# Reviewing a minibinder against a GyrI-like protein

The target is a GyrI-like domain-containing protein from Bacillales, possibly a single domain of the full protein.

Target sequence: MNYRIVNKESFKVIGKSIKTSTANGHQQKTISEFWEESNRPNGLSERLAPNLGPMGFLGLCLDINQDKEEMVYMIAAEQTGTSEDKELEERIIPAQTWAVFESAGPMPNAIQDVWGRVYSEWFPSTGYEHAAGPEMEVYPAGDPYHLDYRCEVWVPIIKK

Starting binder, 63 residues: SEEAKKVAKKWVEYFKKNGLLSDPERVEKKARFFFFLYLIRNGLDSEEFEEFFRILMEQIKKQ

Predicted complex (target, then binder):
Amino acid sequence: MNYRIVNKESFKVIGKSIKTSTANGHQQKTISEFWEESNRPNGLSERLAPNLGPMGFLGLCLDINQDKEEMVYMIAAEQTGTSEDKELEERIIPAQTWAVFESAGPMPNAIQDVWGRVYSEWFPSTGYEHAAGPEMEVYPAGDPYHLDYRCEVWVPIIKK
Amino acid sequence: SEEAKKVAKKWVEYFKKNGLLSDPERVEKKARFFFFLYLIRNGLDSEEFEEFFRILMEQIKKQ
């Protein structure tokens, strides 16, 4: 499984988040519905478009609470300037070392395969630890249903 | 399942290779965290998670 290491400085994201149960895989449905709603006309994706930088749209897995079986999912863009949209939420993503995996092919199957293999195959084959920070999906502008669509999975790591 | 056993075996080798097996309480915390992330990403239900975690912990105790 091919990957690269990226050291990225702290950065701010702007977007909207939901809190979801992870019990029995419920988050799969709620995250999918959140993306669908966000991509409707006048939805979150259009509101974020003025802030899109080279990373495009971000899907962030935040505030994982194992004991409560809860997490926060945020759809965001990197904030490169001042936002005038007061309904958008801001978060600071800390400076972090990331393992980055490319996903190629039509969504959602391509990125789901990458995520599955990261934890079932890649991570246990390494000397890295999970930094217990945010995980993110990086979606560049383009047609996510195109055979050549490429996006990325970013996993926070620590070398021991 | 056979897939769960294969994945668990890889994680046992991870804990062994990284010198973590000498601290069972630490291993259990890390294993539970990683497999919770695995559950989130694979959409497994609570029964599948508990079976997977049980298989892993049984294999770790044999080390």
């Amino acid at each position: 499984m091919n990957y690269r290491i990226v050291n990225k400085e702290s950065f701010k994201v702007i977007g909207k988040s939901i809190k979801t149960s992870t019990a029995n895989g419920h988050q799969q449905k709620t995250i999918s519905e959140f993306w669908e709603e966000s991509n409707r006309p006048n939805g979150l994706s259009e509101r974020l478009a003025p802030n899109l930088g080279p990373m495009g749209f971000l899907g962030l897995c935040l505030d994982i609470n194992q004991d409560k079986e809860e997490m926060v999912y945020m759809i965001a863009a990197e904030q490169t300037g001042t936002s005038e949209d007061k309904e958008l939420e801001e978060r600071i993503i800390p400076a972090q070392t990331w393992a980055v995996f490319e996903s190629a092919g039509p969504m959602p199957n391509a990125i789901q395969d990458v995520w599955g293999r990261v934890y079932s195959e890649w991570f246990p084959s390494t000397g890295y630890e999970h930094a217990a920070g945010p995980e993110m999906e990086v979606y560049p502008a383009g047609d996510p249903y195109h055979l050549d669509y490429r996006c990325e999975v970013w996993v926070p790591i620590i070398k021991k | 399942s056979e897939e769960a056993k294969k994945v668990a075996k890889k994680w046992v080798e991870y804990f062994k290779k990284n010198g973590l097996l000498s601290d069972p309480e630490r291993v259990e915390k890390k294993a539970r965290f990683f497999f919770f992330l695995y559950l989130i990403r694979n959409g497994l239900d609570s029964e599948e998670f508990e079976e997977f975690f049980r298989i892993l912990m049984e294999q770790i105790k044999k080390q």

The site includes a largely helical stretch of the target from Q112 to S125, the strand residues E129, H130 and E135, and the regions around T22–Q28 and I64–Q66.

All structures and changes in binding described here are computed, not measured. Mutations always refer to the binder, and each step is made on the running best. Initially that is the starting design, which has no reliable predicted position on the target.

## 1. L37Y

Binder L37, in helix 2, has no assignable contacts. Once L37Y is made, the binder is predicted to grip the target more loosely than the running best does, and the mutation is dropped. The complex remains too uncertain for contacts to explain why.

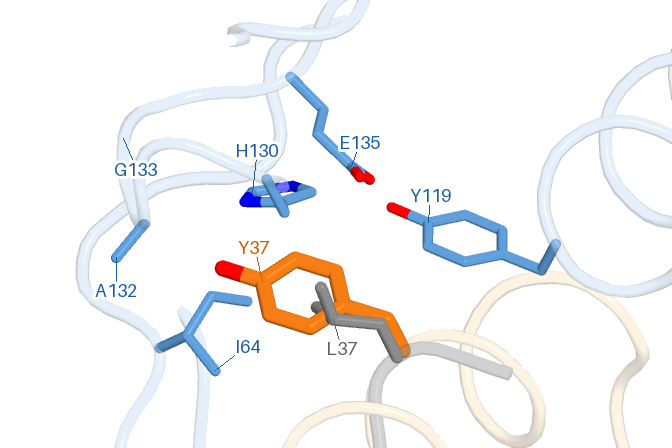
L37Y is shown with the old side chain in gray, the new one in orange, and target residues including I64, Y119, H130 and E135 in blue. Each close-up shows one of several predicted models, with close polar atoms joined by dashes; the description keeps to bonds found in a majority of the models.

## 2. I40N

I40N puts a polar amide in place of a helix 2 isoleucine whose partners are unknown. The predicted effect on binding is unfavorable, so I40 stays. Neither version docks convincingly enough to suggest a cause.

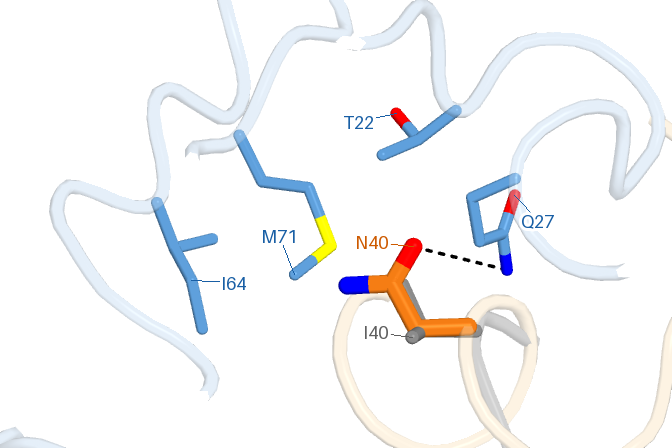
I40N is shown with target T22, Q27, I64 and M71.

## 3. V7R

The binder is modified through V7R, at a helix 1 position with no established contacts, and its predicted affinity falls. There is still no dependable structure of the complex to interpret, and V7 is retained.

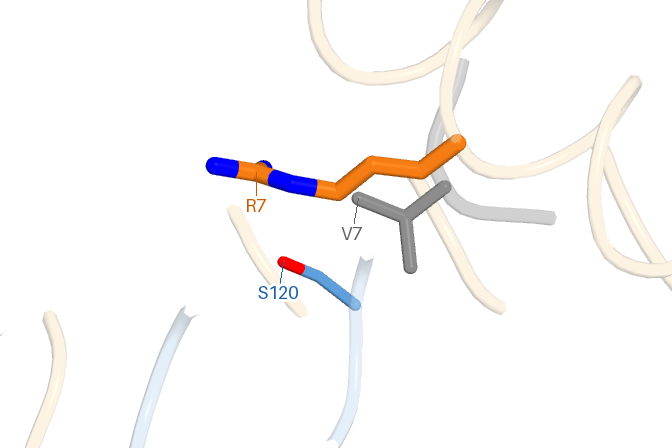
V7R appears beside target S120.

## 4. K17R/F34Y/L37Y

Binder K17 in helix 1 and F34 and L37 in helix 2 have no defined partners. Once K17R/F34Y/L37Y is made, the binder is predicted to grip far more tightly, and it becomes the running best.

An interface now emerges. Binder R17 hydrogen-bonds to the backbone of target P124. Binder Y34 rests against target Y119, F123 and H130 and hydrogen-bonds to the H130 backbone, while binder Y37 meets target I64, Y119, H130 and E135. Tyrosine plausibly suits this patch by offering a ring for aromatic neighbors and a hydroxyl for polar groups. No single mutation can take the credit, and since L37Y alone is unfavorable, any benefit from it appears to depend on its companions.

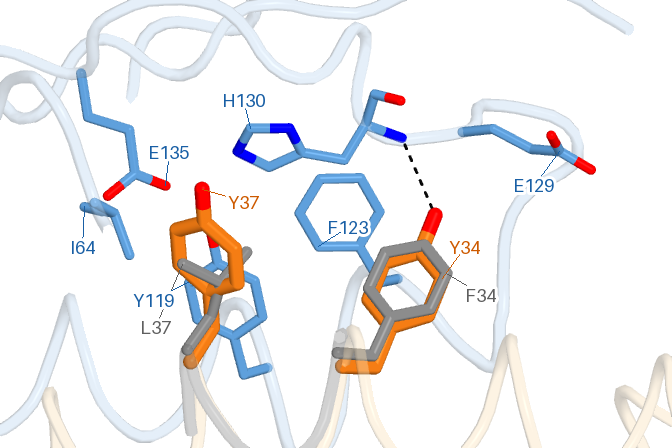
F34Y/L37Y is shown among target I64, Y119, F123, E129, H130 and E135.

## 5. R41H

Binder R41, in helix 2, lies against target W115 and Y119 and forms a salt bridge with E135. The computed effect of R41H is favorable, and it is carried forward.

Histidine keeps the aromatic contacts, hydrogen-bonds to E135 and uses its backbone to bond with target Q28. Binder Y38 gains contact with target G116, although binder I40 loses its packing against target T22 and Q27. A compact polar ring may fit here better than a long charged chain.

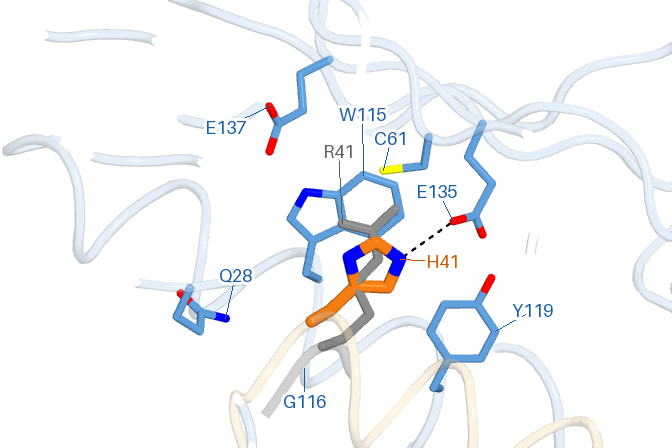
R41H is shown with target residues including Q28, W115, Y119 and E135.

## 6. W11L/Y37H/Y38T

Binder W11, in helix 1, hydrogen-bonds to the target's Y119 backbone and touches F123 and P124. In helix 2, Y37 contacts target I64, Y119, H130 and E135, and Y38 covers target G116, Y119 and S120. With W11L/Y37H/Y38T, predicted affinity falls sharply, and the set is discarded.

The binder can no longer be placed reliably. Shrinking these aromatics together probably removes much of the packing around target Y119, though their shares cannot be separated.

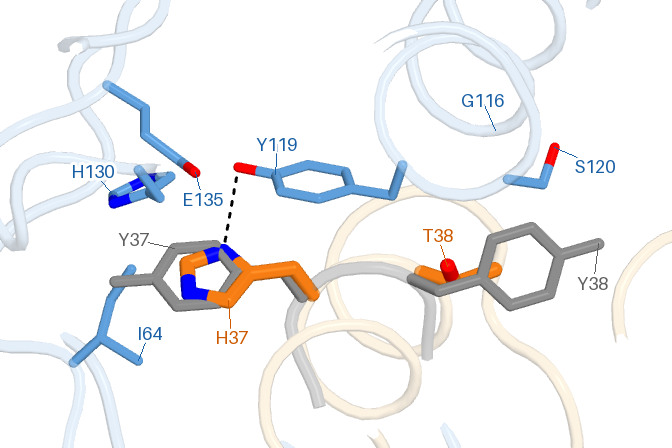
Y37H/Y38T appears with target I64, G116, Y119, S120, H130 and E135.

## 7. N42Q

Binder N42, in helix 2, only grazes target Q28, Q112 and G116. Once N42Q is made, the binder is expected to hold the target more tightly, and the mutation joins the running best.

Glutamine hydrogen-bonds to the Q112 backbone and settles against G116. Its extra methylene likely brings the same amide group within reach of the target helix.

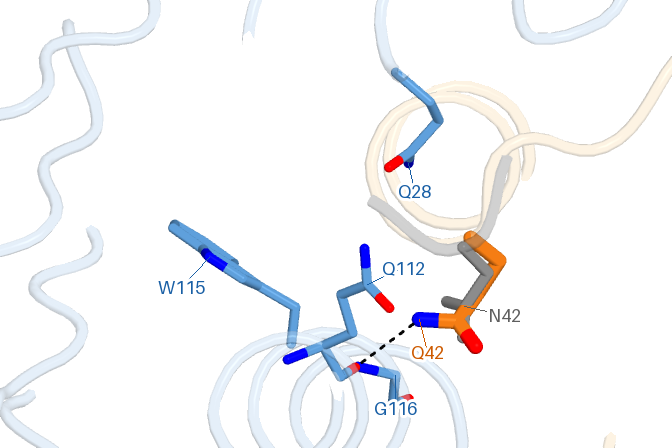
N42Q is shown with target Q28, Q112, W115 and G116.

## 8. K30V

Binder K30, in helix 2, forms a salt bridge with target E129 but also sits near the positive target K160. The predicted effect of K30V is neutral, so lysine stays.

Valine makes no lasting contact, and binder Y14 and Y34 lose hydrogen bonds to E129. However, binder K30 and R26 no longer put positive charge near K160, so reduced repulsion may offset the lost attraction.

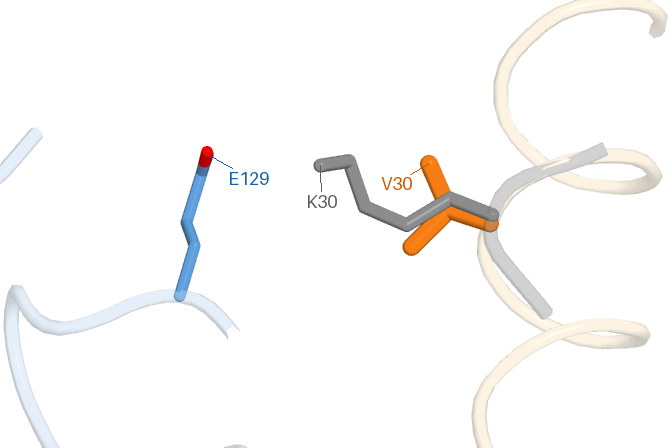
K30V appears beside target E129.

## 9. K10N/L39A/D45T

Binder K10 in helix 1 leans on target P124, L39 in helix 2 skims target T22 and Q27, and loop residue D45 contacts target N24. Through K10N/L39A/D45T, the binder's predicted affinity rises, and all three are kept.

N10 retains the P124 contact and adds a hydrogen bond to the target's S120 backbone. A39 and T45 make only glancing contact, but binder L44 gains a backbone-to-backbone hydrogen bond with target G25, and binder S46 bonds to N24 through backbone and side chain. The gain could reflect the new amide, a better-seated loop, or both.

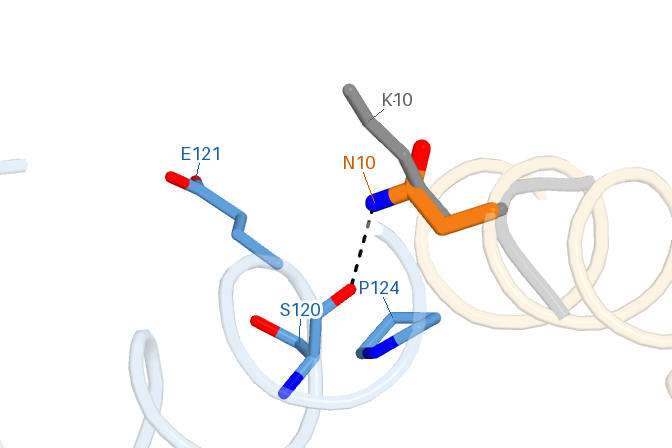
K10N is shown with target S120, E121 and P124.

## 10. R17T/K30R/Y34N

Binder R17 bonds to the target's P124 backbone, K30 pairs with target E129, and Y34 nestles among target Y119, F123 and H130. Once R17T/K30R/Y34N is made, the modelled grip loosens, and the running best stands.

R30 preserves the salt bridge, but T17 has no stable partner, and N34 only brushes Y119 and F123, without tyrosine's bond to the H130 backbone. Binder Y14 also loses its bond to E129. The shortened side chains at 17 and 34 are the likelier causes, though neither is tested alone.

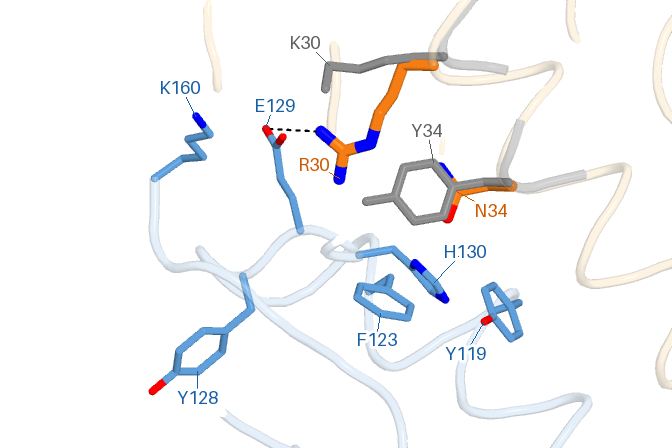
K30R/Y34N appears with target residues including Y119, F123, E129 and H130.

## 11. R26Y/Y37K/Y38W

In binder helix 2, R26 has no persistent contact, Y37 spans target I64, Y119, H130 and E135, and Y38 covers target G116, Y119 and S120. The computed effect of R26Y/Y37K/Y38W is unfavorable, and it is not adopted.

K37 gains a salt bridge with E135 but gives up I64, W38 loses S120, and Y26 scarcely reaches target E129. Binder F33, I40 and Q42 also lose packing. The new charge pair apparently cannot make up for a poorer overall fit.

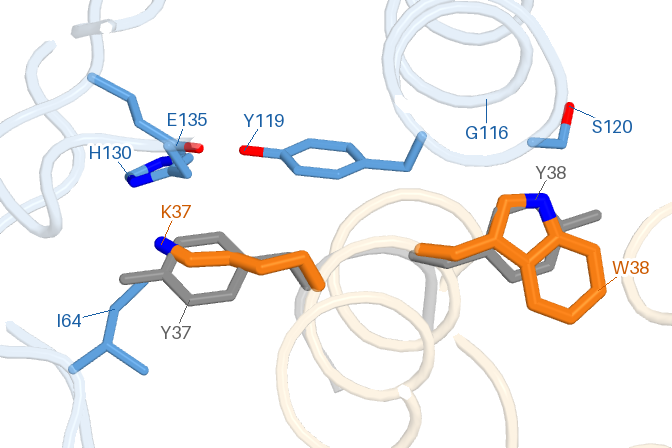
Y37K/Y38W is shown with target I64, G116, Y119, S120, H130 and E135.

## 12. K29E/F33K/I40L

In binder helix 2, K29 has no regular partner, F33 rests on target H130 and A132, and the I40 side chain meets target T22 and I64. With K29E/F33K/I40L, predicted affinity holds steady, and the running best is unchanged.

E29 stays unengaged, K33 hydrogen-bonds to the H130 backbone, and L40 touches target T22 and Q27 while keeping its backbone bonds to Q27 and Q28. These exchanges, with further shifts around target N24 and I64, seem to cancel.

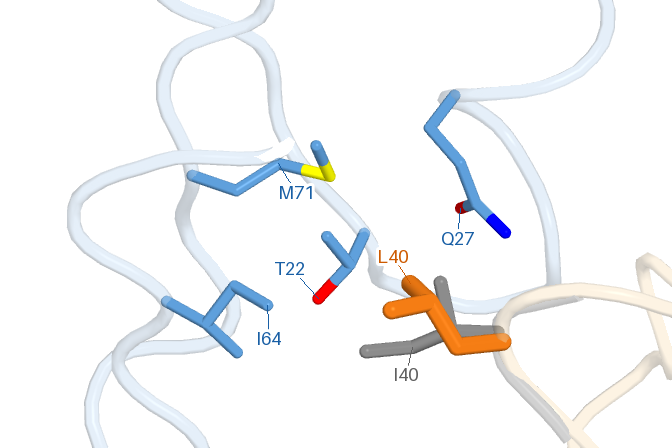
I40L appears with target T22, Q27, I64 and M71.

## 13. H41D

Binder H41 contacts target W115 and Y119 and hydrogen-bonds to E135. Once H41D is made, the binder is predicted to grip more loosely, so histidine remains.

Aspartate keeps W115 and the backbone bond to target Q28, but loses Y119 and puts a negative charge beside E135. Binder I40 also parts from target I64. Repulsion and reduced packing are likely causes, since arginine and histidine both complement E135 and reach Y119.

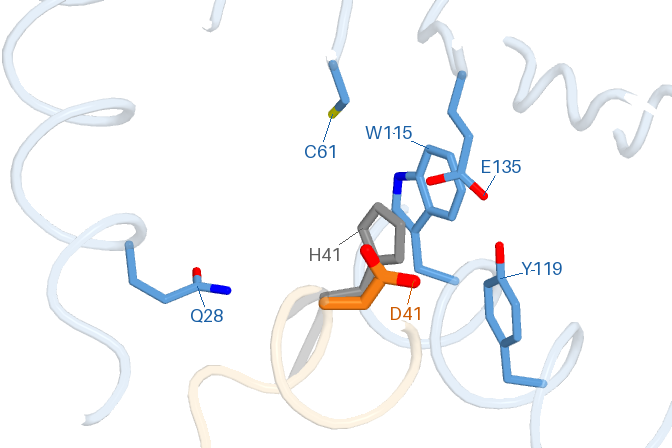
H41D is shown with target Q28, C61, W115, Y119 and E135.

## 14. R26E/T45S/S46D

Binder R26 lacks a steady partner, T45 lightly touches target N24, and S46, in helix 3, hydrogen-bonds to N24. The predicted effect of R26E/T45S/S46D is neutral, and the set is left behind.

E26 and S45 behave much like their predecessors. D46 bonds to and lies against N24 but approaches the like-charged target E69, which may cancel any benefit.

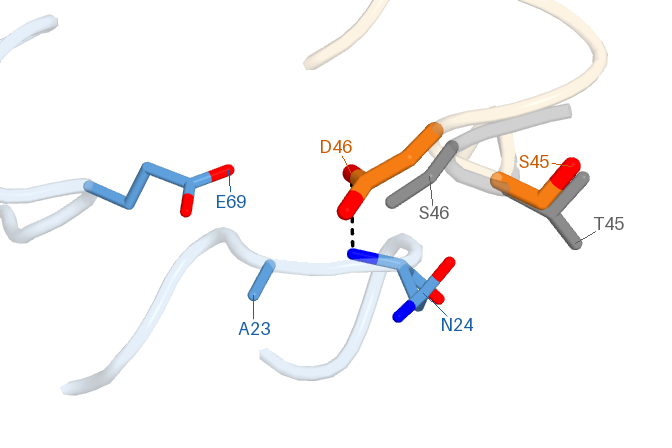
T45S/S46D appears with target A23, N24 and E69.

## 15. V7M/L44I/S46I

Binder V7 touches target S120, loop residue L44 shares a backbone hydrogen bond with target G25, and S46 bonds to target N24. The binder is modified through V7M/L44I/S46I, and its computed affinity stays about level, so none is kept.

M7 still meets S120, I44 loses the G25 bond, and I46 keeps its backbone bond while trading a side-chain bond for packing against N24. These positions appear fairly tolerant.

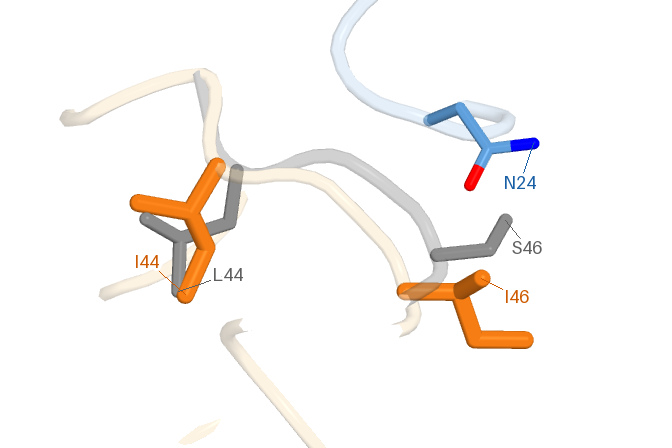
L44I/S46I is shown with target N24.

## 16. S46K

Binder S46 bonds to target N24 through both backbone and hydroxyl. Once S46K is made, the binder is expected to grip about as tightly as the running best does, and serine stays.

Lysine keeps only the backbone bond. Serine, aspartate and isoleucine share that bond, suggesting that side-chain identity matters little here.

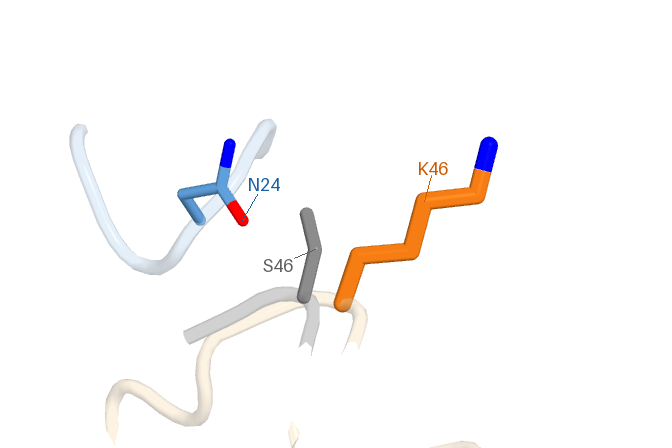
S46K appears beside target N24.

## 17. V7N/Y14V/R32T

In binder helix 1, V7 touches target S120, while Y14 lies on target P124 and hydrogen-bonds to E129. Binder R32, in helix 2, grazes target Q66. The predicted effect of V7N/Y14V/R32T is strongly unfavorable, and it is rejected.

N7 and T32 have no lasting contacts, and V14 meets target E121 and P124 without the E129 bond. Binder W11, F15 and N18 find new packing, but N10 and W11 lose their bonds to the target backbone. Helix 1 seems to shift, perhaps for lack of the tyrosine, although the other mutations may contribute.

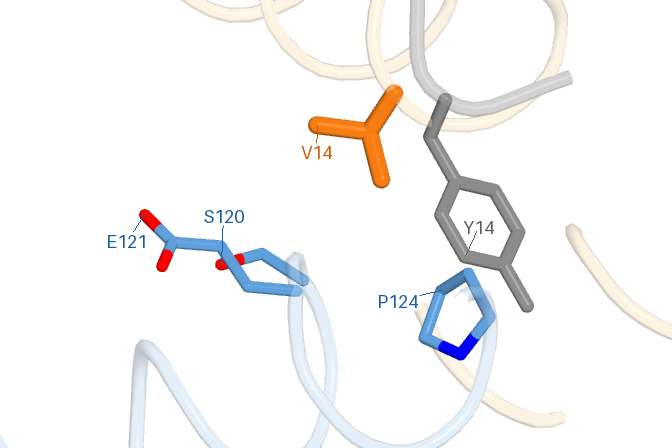
Y14V is shown with target S120, E121 and P124, with the old binder laid onto the new pose.

## 18. R26I/F33L/F36M

In binder helix 2, R26 is unengaged, F33 contacts target H130 and A132, and F36 contacts target I64 and Q66. Through R26I/F33L/F36M, modelled affinity is essentially unchanged, and the running best is retained.

Neither I26 nor L33 holds a contact, while M36 keeps phenylalanine's partners. The ring at 33 seems dispensable, and a flexible hydrophobic chain may suffice at 36.

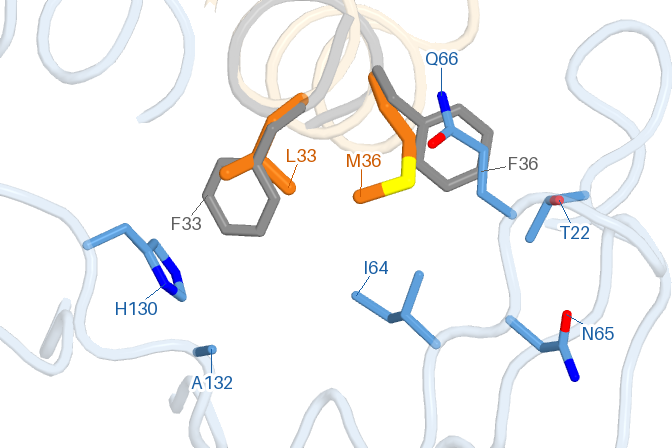
F33L/F36M appears with target residues including I64, Q66, H130 and A132.

## 19. V7L/Y38T/L44S

Binder V7 meets target S120, Y38 covers target G116, Y119 and S120, and L44 bonds to target G25. Once V7L/Y38T/L44S is made, the predicted grip is about the same, and the set is not carried forward.

L7 keeps S120, while T38 and S44 make only faint contact. Binder I40 and H41 lose backbone bonds to target Q28, and H41 leaves Y119. New backbone bonds from binder R32 to target Q66 and binder A39 to target Q27 may compensate. This suggests that Y38T alone does not account for the large loss in step 6.

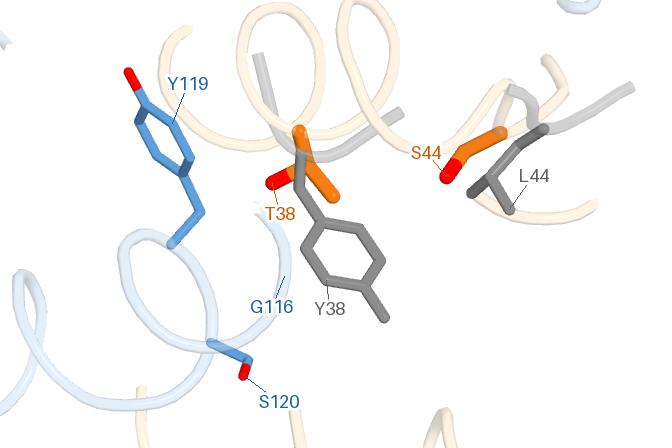
Y38T/L44S is shown with target G116, Y119 and S120.

## The overall best design

The best design comes from step 9 and carries K10N/K17R/F34Y/L37Y/L39A/R41H/N42Q/D45T. It is predicted to bind far better than the start, with a confidently modelled interface.

Final sequence: SEEAKKVAKNWVEYFKRNGLLSDPERVEKKARFYFFYYAIHQGLTSEEFEEFFRILMEQIKKQ

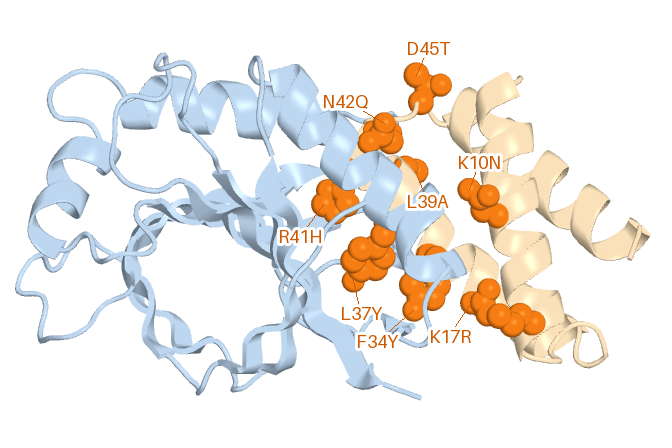
The whole final complex shows the target in pale blue and the binder in pale orange, with side chains that differ from the start as orange spheres.

## What this target wants

The predictions favor aromatic side chains that can also hydrogen-bond, gathered around target Y119, F123, P124 and H130. Binder W11, Y14, Y34 and Y37 fill this role, though the evidence comes from combined mutations. Every set that replaces one of them with a smaller or nonaromatic residue weakens predicted binding.

The clearest individual preferences are histidine at binder position 41, beside target W115, Y119 and E135, and glutamine at 42, long enough to reach the target's Q112 backbone. Binder N10 and R17, each introduced within a favorable set, likewise offer hydrogen-bond donors to the target backbone.

Elsewhere the predictions allow more freedom. Binder positions 7, 36 and 40 accept other hydrophobic residues, while 26, 33 and 44–46 tolerate varied chemistry. K30 and Y38 can be replaced where other interactions appear to compensate. The main things to avoid are negative charge beside target E135 and stripping the central aromatics, even in exchange for a salt bridge. More tentatively, the predictions also disfavor polar residues at binder positions 7 and 40.